Minibinder design against a RelE/ParE family toxin

The target was a RelE/ParE family toxin from a type II toxin-antitoxin system of Bacteroidota. The binding site spanned a strand near its N-terminus and the adjoining helices, where charged residues bordered a nonpolar patch.

Target sequence: MEKRFEVVFLEQAIDFMSKVDKKAKAKIYYNLDKAKLGLDPKLFKKLTDDIWEFRTKYAGLQYRLFAFWDRTGKTETLVILTHGMVKKTDKVPKAEIEKAKQIRTEYFEQ

Starting 64-residue minibinder: QKLKHMDMIEFFFKNPDLFDLPFDFAKKHKLKVNKSTAVEFLRTQPLSEEQRKAGEEYIKSVEQ

Co-folded model of the target and the binder:
């Protein structure tokens, strides 16, 4: 079976993951791996235009990792993780989506 | 090629007592975390014998 994508963590996603509790981190990894098997909107969902989110619930907290697709490579499709947050309200703040968009712009300018 | 490439997340998830993804290494060197960074970490950092053996299996899967 071909993989659906490989994941890449950028600087601010690295910073976020460094601060996540070990058990929550393990659940996030499990869900990232599971998302590769097929589309499941409970795990990996499109937010707007080019920005997607990985969703993880653990110990009463809702984790979000924001992402975009990079299909410019010849051999691999990548999902690029921009940054993360613990969601405290019913919706993802608009500022977080705009932050992901800015990071995506900078990524493709290189 | 008949190799089954091991996914980066799968490898680190299956070995949680030996490794975490190399976030600190990548942060220090201003790198992304991807397959290439994971291999570089496993090849260059001081590892216990158990870590080194598991890391060799991963490196073989990625490079073959």
């Amino acid at each position: 079976m071909e993989k659906r994508f490989e994941v890449v963590f950028l600087e601010q996603a690295i910073d976020f993951m460094s601060k996540v509790d070990k058990k929550a981190k393990a659940k996030i990894y499990y869900n990232l791996d599971k998302a590769k098997l097929g589309l499941d909107p409970k795990l990996f969902k499109k937010l707007t235009d080019d920005i997607w989110e990985f969703r993880t619930k653990y110990a009463g907290l809702q984790y979000r990792l924001f992402a975009f697709w990079d299909r410019t490579g010849k051999t691999e499709t990548l999902v690029i993780l921009t940054h993360g947050m613990v969601k405290k309200t019913d919706k993802v703040p608009k500022a977080e989506i705009e932050k992901a968009k800015q990071i995506r712009t900078e990524y493709f300018e290189q | 090629q008949k190799l089954k490439h091991m996914d980066m997340i799968e490898f680190f998830f299956k070995n949680p007592d030996l490794f975490d993804l190399p976030f600190d290494f990548a942060k220090k060197h201003k790198l992304k975390v991807n397959k290439s960074t994971a291999v570089e970490f496993l090849r260059t950092q001081p590892l216990s014998e158990e870590q080194r053996k598991a890391g060799e299996e991963y490196i073989k899967s990625v490079e073959q």

All structures and binding effects here were predicted by computation, not measured in experiments. Each mutant was made from the best binder so far, called the working design, and compared with it.

The first mutant, P16→L, D17→A and K27→R, was predicted to stabilize the complex greatly. In binder helix 1, P16 and D17 had only grazed target K22. L16 lay against target A26 and Y29, A17 made no lasting contact, and binder D20 gained packing against target Y29. In helix 2, R27 kept the lysine's salt bridge to target D15. Added nonpolar contact was a plausible reason for the gain, though no mutation was tested alone. All three entered the working design.

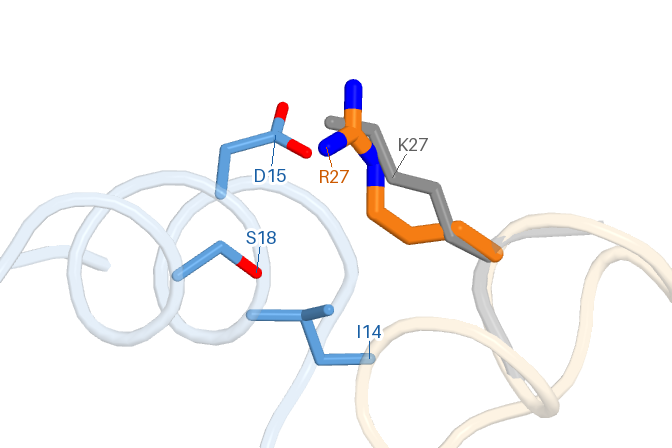
K27→R near target I14, D15 and S18, with the old side chain in gray, the new one in orange and target residues in blue. In every panel, a dashed line is a polar contact in that particular model; a bond that most other predictions lack is treated as absent in the text.

R27→K with K35→P was expected to hurt badly. Binder R27 and K35 had formed salt bridges with target D15 and E76, respectively, and the mutant could not be placed reliably on the target. Proline carries no charge and may also have disturbed binder helix 3.

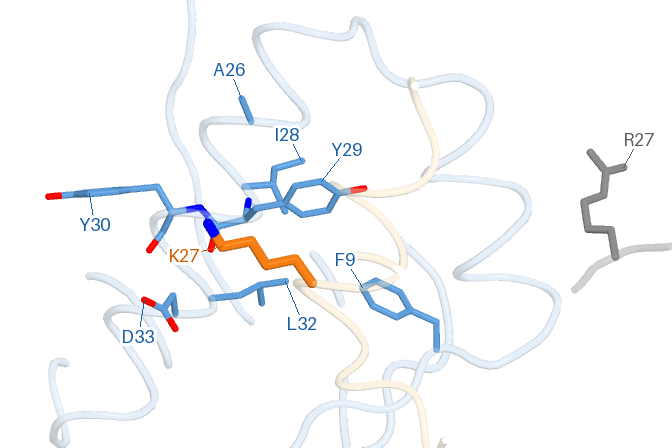
R27→K, overlaid on the working design's pose, with target F9, Y29 and D33 among the residues drawn.

F13→V and N34→M were predicted to destabilize the complex severely. In binder helix 1, F13 had rested against target A26, Y29 and Y30, while loop residue N34 touched target V8. No dependable binding mode emerged. Valine was probably too short to replace the aromatic ring, although the methionine may have contributed.

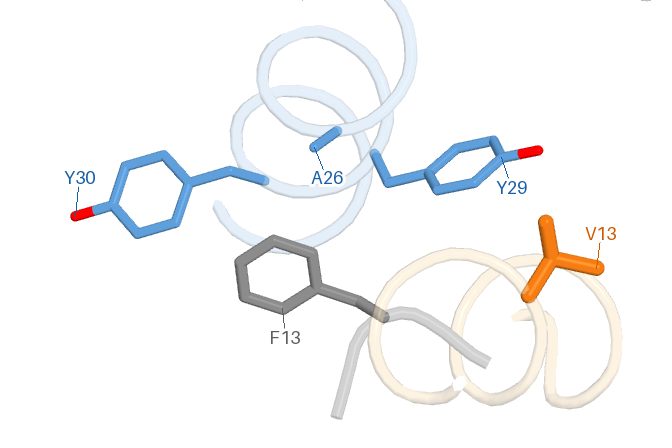
F13→V, overlaid on the working design's pose, beside target A26, Y29 and Y30.

The combination D7→T, F13→G and N15→R was expected to hurt greatly. Binder loop residue D7 had touched target K3 and formed a salt bridge with target K36, but also lay near the target's acidic E6 and D33. Binder N15 had no persistent contact. The mutant's placement was uncertain. Glycine removed the ring at position 13 and tends to weaken helices, making it a reasonable suspect.

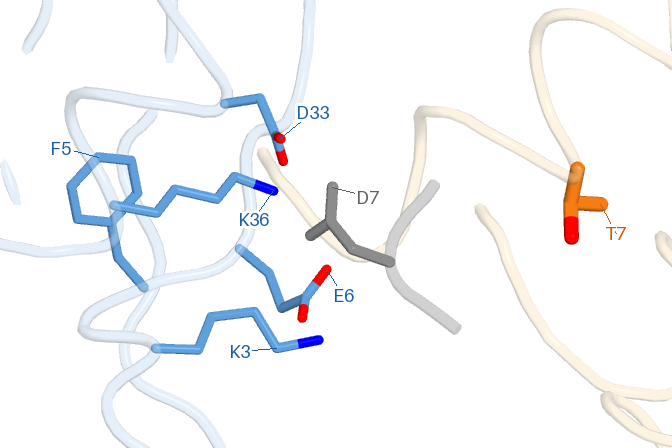
D7→T, overlaid on the working design's pose, near target K3, E6, D33 and K36.

M8→L, L16→I and N34→E were predicted to destabilize the complex sharply. Binder M8 had packed against target F9 and binder N34 against target V8, both on the strand, while L16 covered target A26 and Y29. Without a trustworthy model of the complex, the three effects could not be separated.

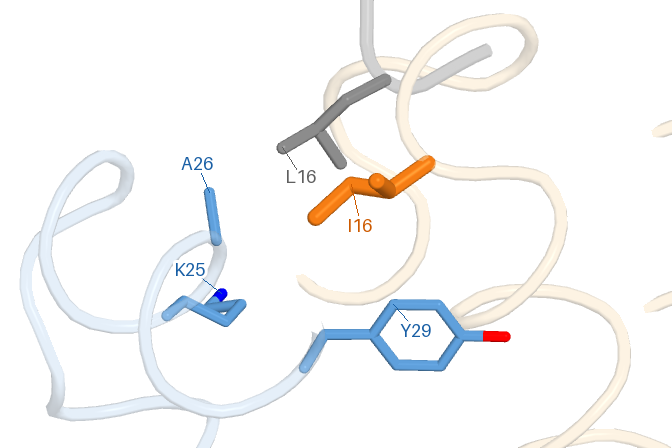
L16→I beside target K25, A26 and Y29.

A mutant carrying L16→I, F23→M and K35→P was expected to hurt considerably. Binder I16 reached target A26 but not Y29. In helix 2, M23 retained the phenylalanine's contacts with target F9, I14, M17 and Y29, while P35 lost the salt bridge to target E76 and only brushed target E6. The lost charge pair and a poorer fit of flexible methionine were both possible causes.

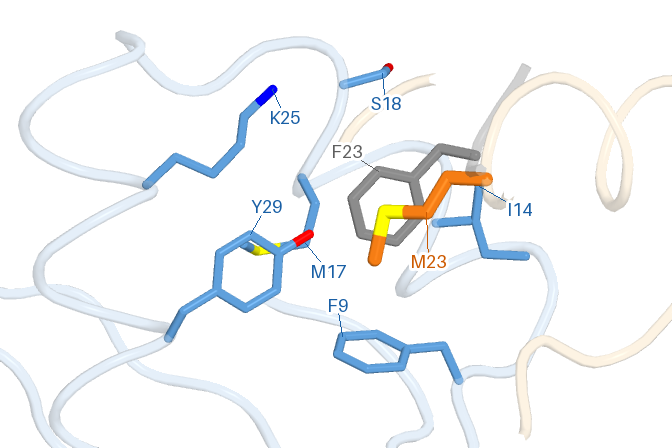
F23→M among target F9, I14, M17 and Y29.

L16→I with A17→N was predicted to leave the stability of the complex about unchanged. Isoleucine met target A26 and Y29 as leucine had, and binder position 17 still made no lasting contact. Either branched nonpolar residue therefore appeared acceptable at position 16. The working design was kept.

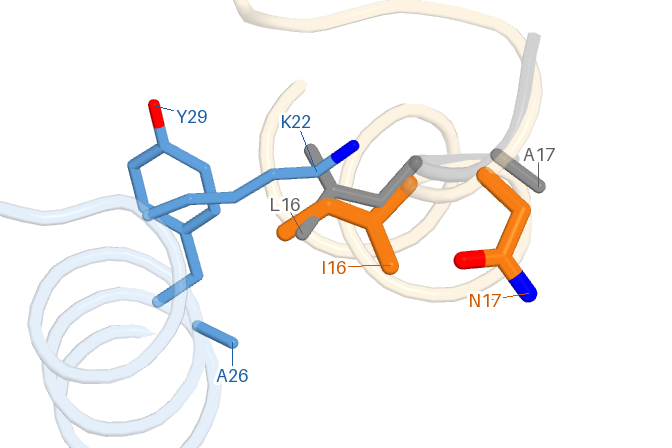
L16→I and A17→N near target K22, A26 and Y29.

Together, D7→S and E10→D were predicted to destabilize the complex greatly. The binder adopted a different pose, in which S7 lacked the salt bridge to target K36 and only skimmed target V7 and F9. Binder E10 had sat near the like-charged target D33, whereas D10 had no steady partner. Any relief of repulsion apparently did not make up for the rearrangement.

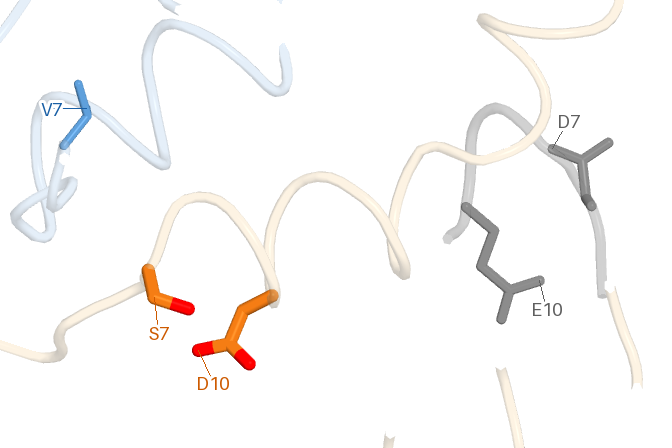
D7→S and E10→D with target V7, the old binder overlaid on the new pose.

D7→Y, L31→F and V33→I were expected to hurt severely. Binder L31 had lightly touched target I14. In the same loop, V33 had packed against target F9 and I14 and shared a backbone hydrogen bond with that F9. No reliable pose was found. All three replacements were larger, so crowding was possible, particularly where the backbones met.

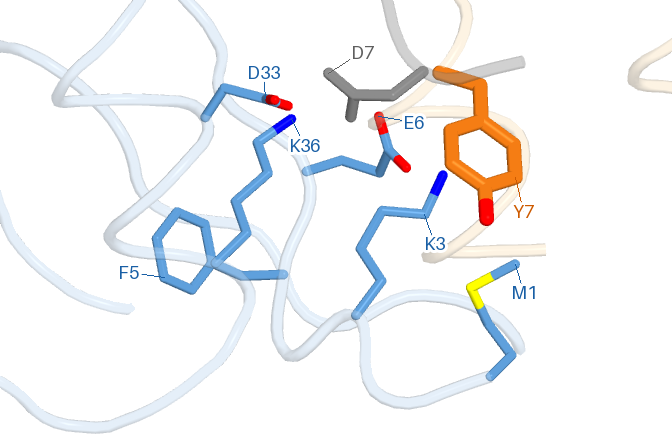
D7→Y, overlaid on the working design's pose, near target K3, E6, D33 and K36.

The pair M6→D and D7→K was predicted to destabilize the complex strongly. Binder M6 had made only glancing contact with target K3, and the mutant's position was unresolved. Lysine at binder position 7 could have been repelled by target K3 and K36, but acidic residues lay nearby too, so charge gave no clear explanation.

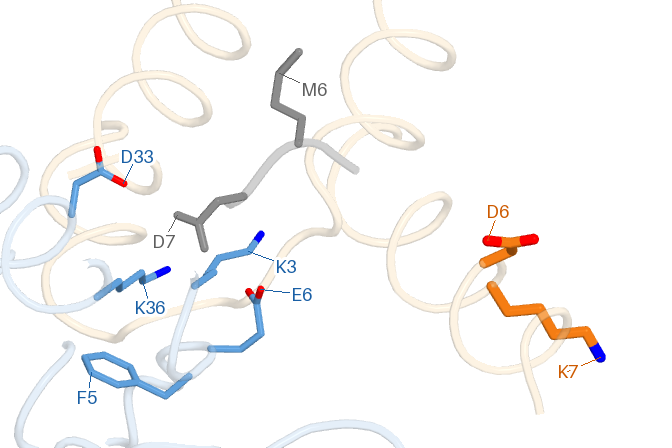
M6→D and D7→K, overlaid on the working design's pose, near target K3, E6, D33 and K36.

Combining D20→S, L21→M and R27→K was expected to hurt badly. Binder loop residue D20 had formed a salt bridge with target K25 and both packed against and hydrogen-bonded to target Y29. Serine kept none of this. M21 retained the leucine's contact with target Y29 but lost target F9, while K27 still paired with target D15. The contacts thus pointed to the loop as the likelier source of the loss.

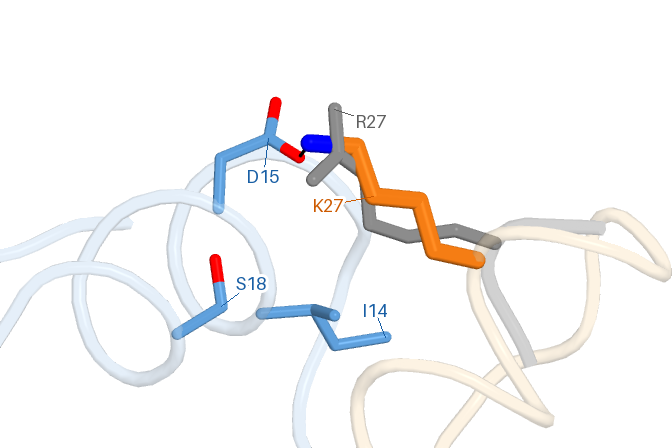
R27→K beside target I14, D15 and S18.

M6→Q, D7→Y and F13→A were predicted to destabilize the complex greatly. No convincing bound arrangement was obtained. Alanine was unlikely to span target A26, Y29 and Y30 as binder F13 had, although the two loop mutations could also have mattered.

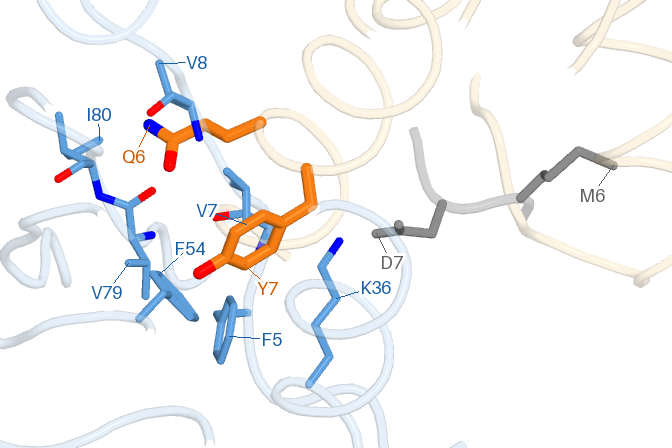
M6→Q and D7→Y, overlaid on the working design's pose, with target F5, E6, V7 and K36.

The mutant with I9→V, D20→A and D24→E was expected to hurt substantially. In binder helix 1, I9 had nestled among target F9, Y29, L32 and D33, whereas binder D24 scarcely reached target S18. The new pose was uncertain. Valine may have underfilled the space, and alanine could not reproduce the polar bonds of binder D20.

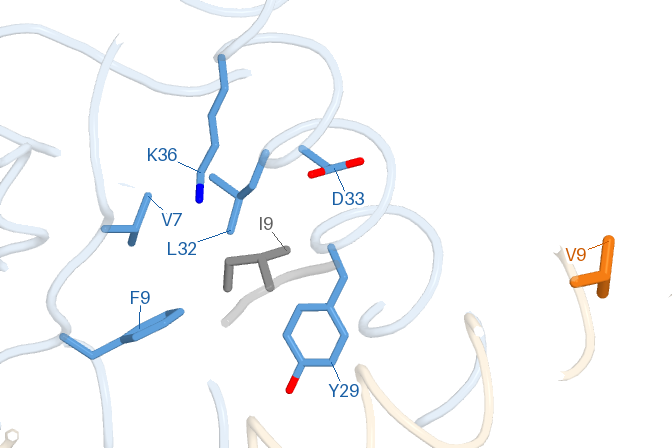
I9→V, overlaid on the working design's pose, among target F9, Y29, L32 and D33.

F13→L with L21→V was predicted to destabilize the complex sharply. Both original binder residues had leaned on target Y29, and the mutant could not be positioned with confidence. Since both replacements were nonpolar but smaller, size and shape seemed to matter at one or both sites.

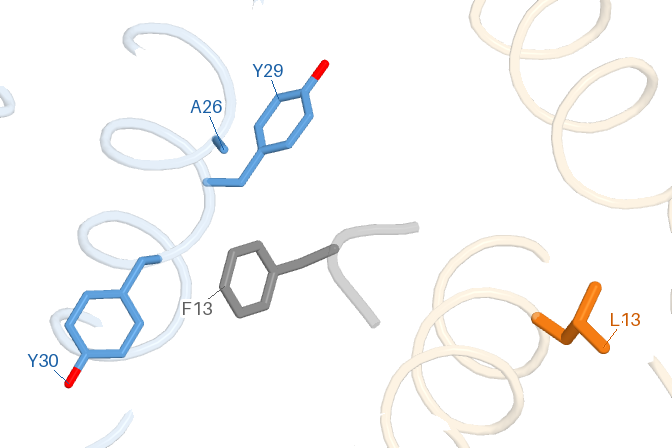
F13→L, overlaid on the working design's pose, beside target A26, Y29 and Y30.

D7→R, L21→F and K35→H were expected to hurt greatly. No credible complex emerged. Phenylalanine may have been too bulky where binder L21 met target F9 and Y29, and histidine, usually neutral, was probably a poorer partner for target E76. Arginine also reversed the charge beside target K36.

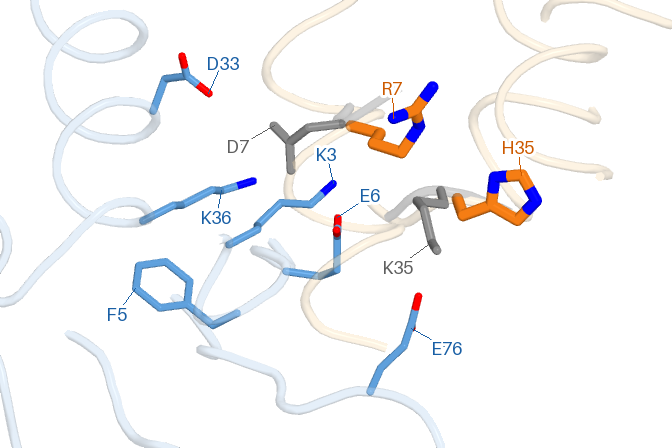
D7→R and K35→H, overlaid on the working design's pose, with target E6, K36 and E76.

In binder helix 2, F23→M and R27→I were predicted to destabilize the complex severely. The mutant had no well-defined placement. Isoleucine could not replace the salt bridge to target D15, and methionine may have fitted target F9, I14, M17 and Y29 less well than the ring had.

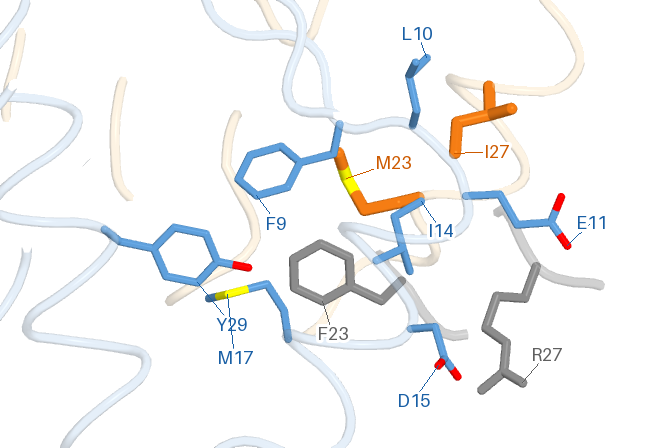
F23→M and R27→I near target F9, I14, D15, M17 and Y29.

The pair D7→T and L16→I was predicted to stabilize the complex. Binder T7 packed against target E6, giving up the salt bridge to target K36 but removing a negative charge from beside target E6 and D33. Binder E10 now paired with target K36 instead, and binder H5 and M8 gained backbone hydrogen bonds to target R4 and E6, respectively. I16 kept the packing against target A26 and Y29 and added a backbone hydrogen bond to target K22. The earlier neutral result for L16→I with A17→N suggested a role for threonine, without isolating it. Both mutations joined the working design.

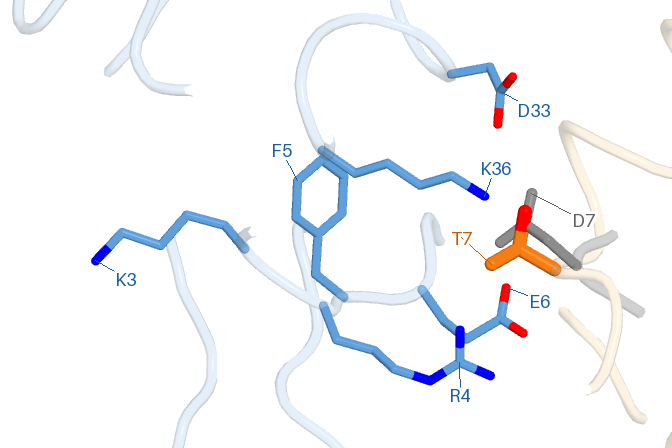
D7→T near target R4, E6, D33 and K36.

M8→L with F19→M was expected to hurt badly. Binder L8 kept the backbone hydrogen bond to target E6 but lost contact with target F9, and neither residue at binder position 19 engaged the target steadily. Binder I16 lost its hydrogen bond to target K22, and binder D20 let go of target Y29. New packing of binder F12, I16 and R27 against target Y29, K25 and I14, respectively, apparently did not compensate.

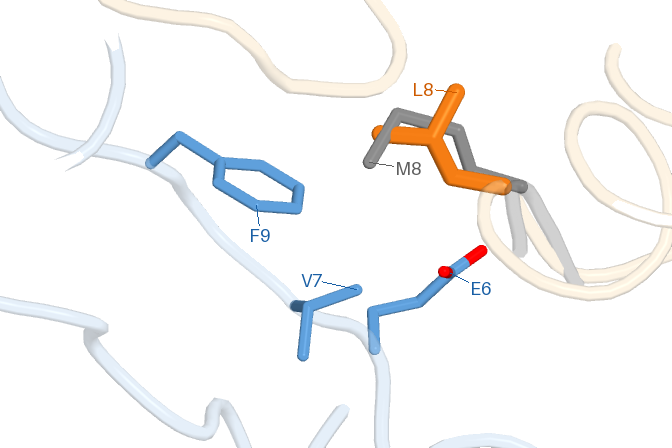
M8→L beside target E6, V7 and F9.

F23→M and R27→K were predicted to destabilize the complex greatly. Binder F23 had contacted target F9, I14, M17, K25 and Y29, while R27 had supplemented its salt bridge to target D15 with a hydrogen bond to target S18. The mutant gave no reliable pose. Loss of the flat ring, of arginine's broader hydrogen bonding, or of both may have been responsible.

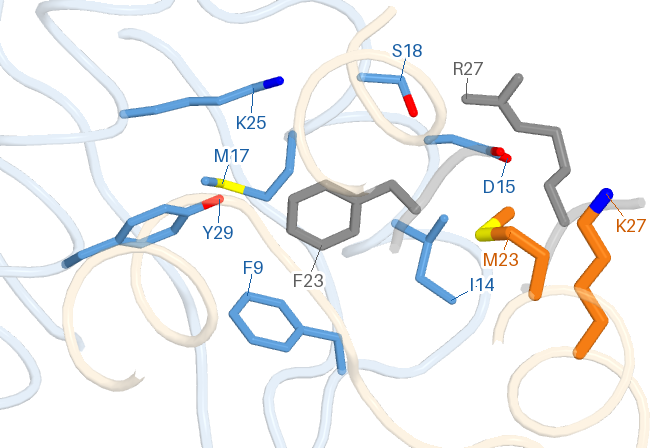
F23→M and R27→K, overlaid on the working design's pose, near target F9, D15, S18 and Y29.

The best design overall differed from the start by D7→T, P16→I, D17→A and K27→R. It was predicted to form a much more stable complex, with a confidently modelled interface.

Final sequence: QKLKHMTMIEFFFKNIALFDLPFDFARKHKLKVNKSTAVEFLRTQPLSEEQRKAGEEYIKSVEQ

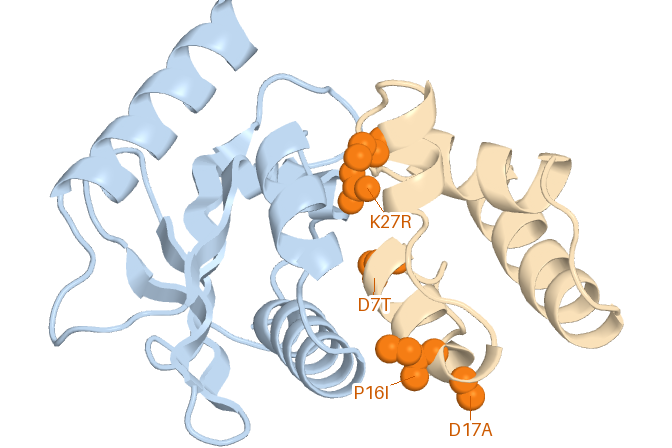
The whole final complex, with the target in pale blue, the binder in pale orange and side chains that differ from the start as orange spheres.

The predictions favored a binder that covered the nonpolar surface around target F9 and Y29, using aromatic rings at binder positions 13 and 23, methionine at 8, isoleucine at 9, leucine at 21, and leucine or isoleucine at 16. Binder M8 and V33 held the target's strand through backbone hydrogen bonds. Around this core, binder E10, D20, R27 and K35 complemented target K36, K25, D15 and E76, respectively, and neutral threonine at binder position 7 suited a region of mixed charge. The predictions disfavored mutants that shrank binder F13, replaced F23 with methionine, removed the charge of D20 or K35, or put serine, tyrosine or a basic residue at position 7. Because mutations always came in groups, these preferences for single positions remained inferences.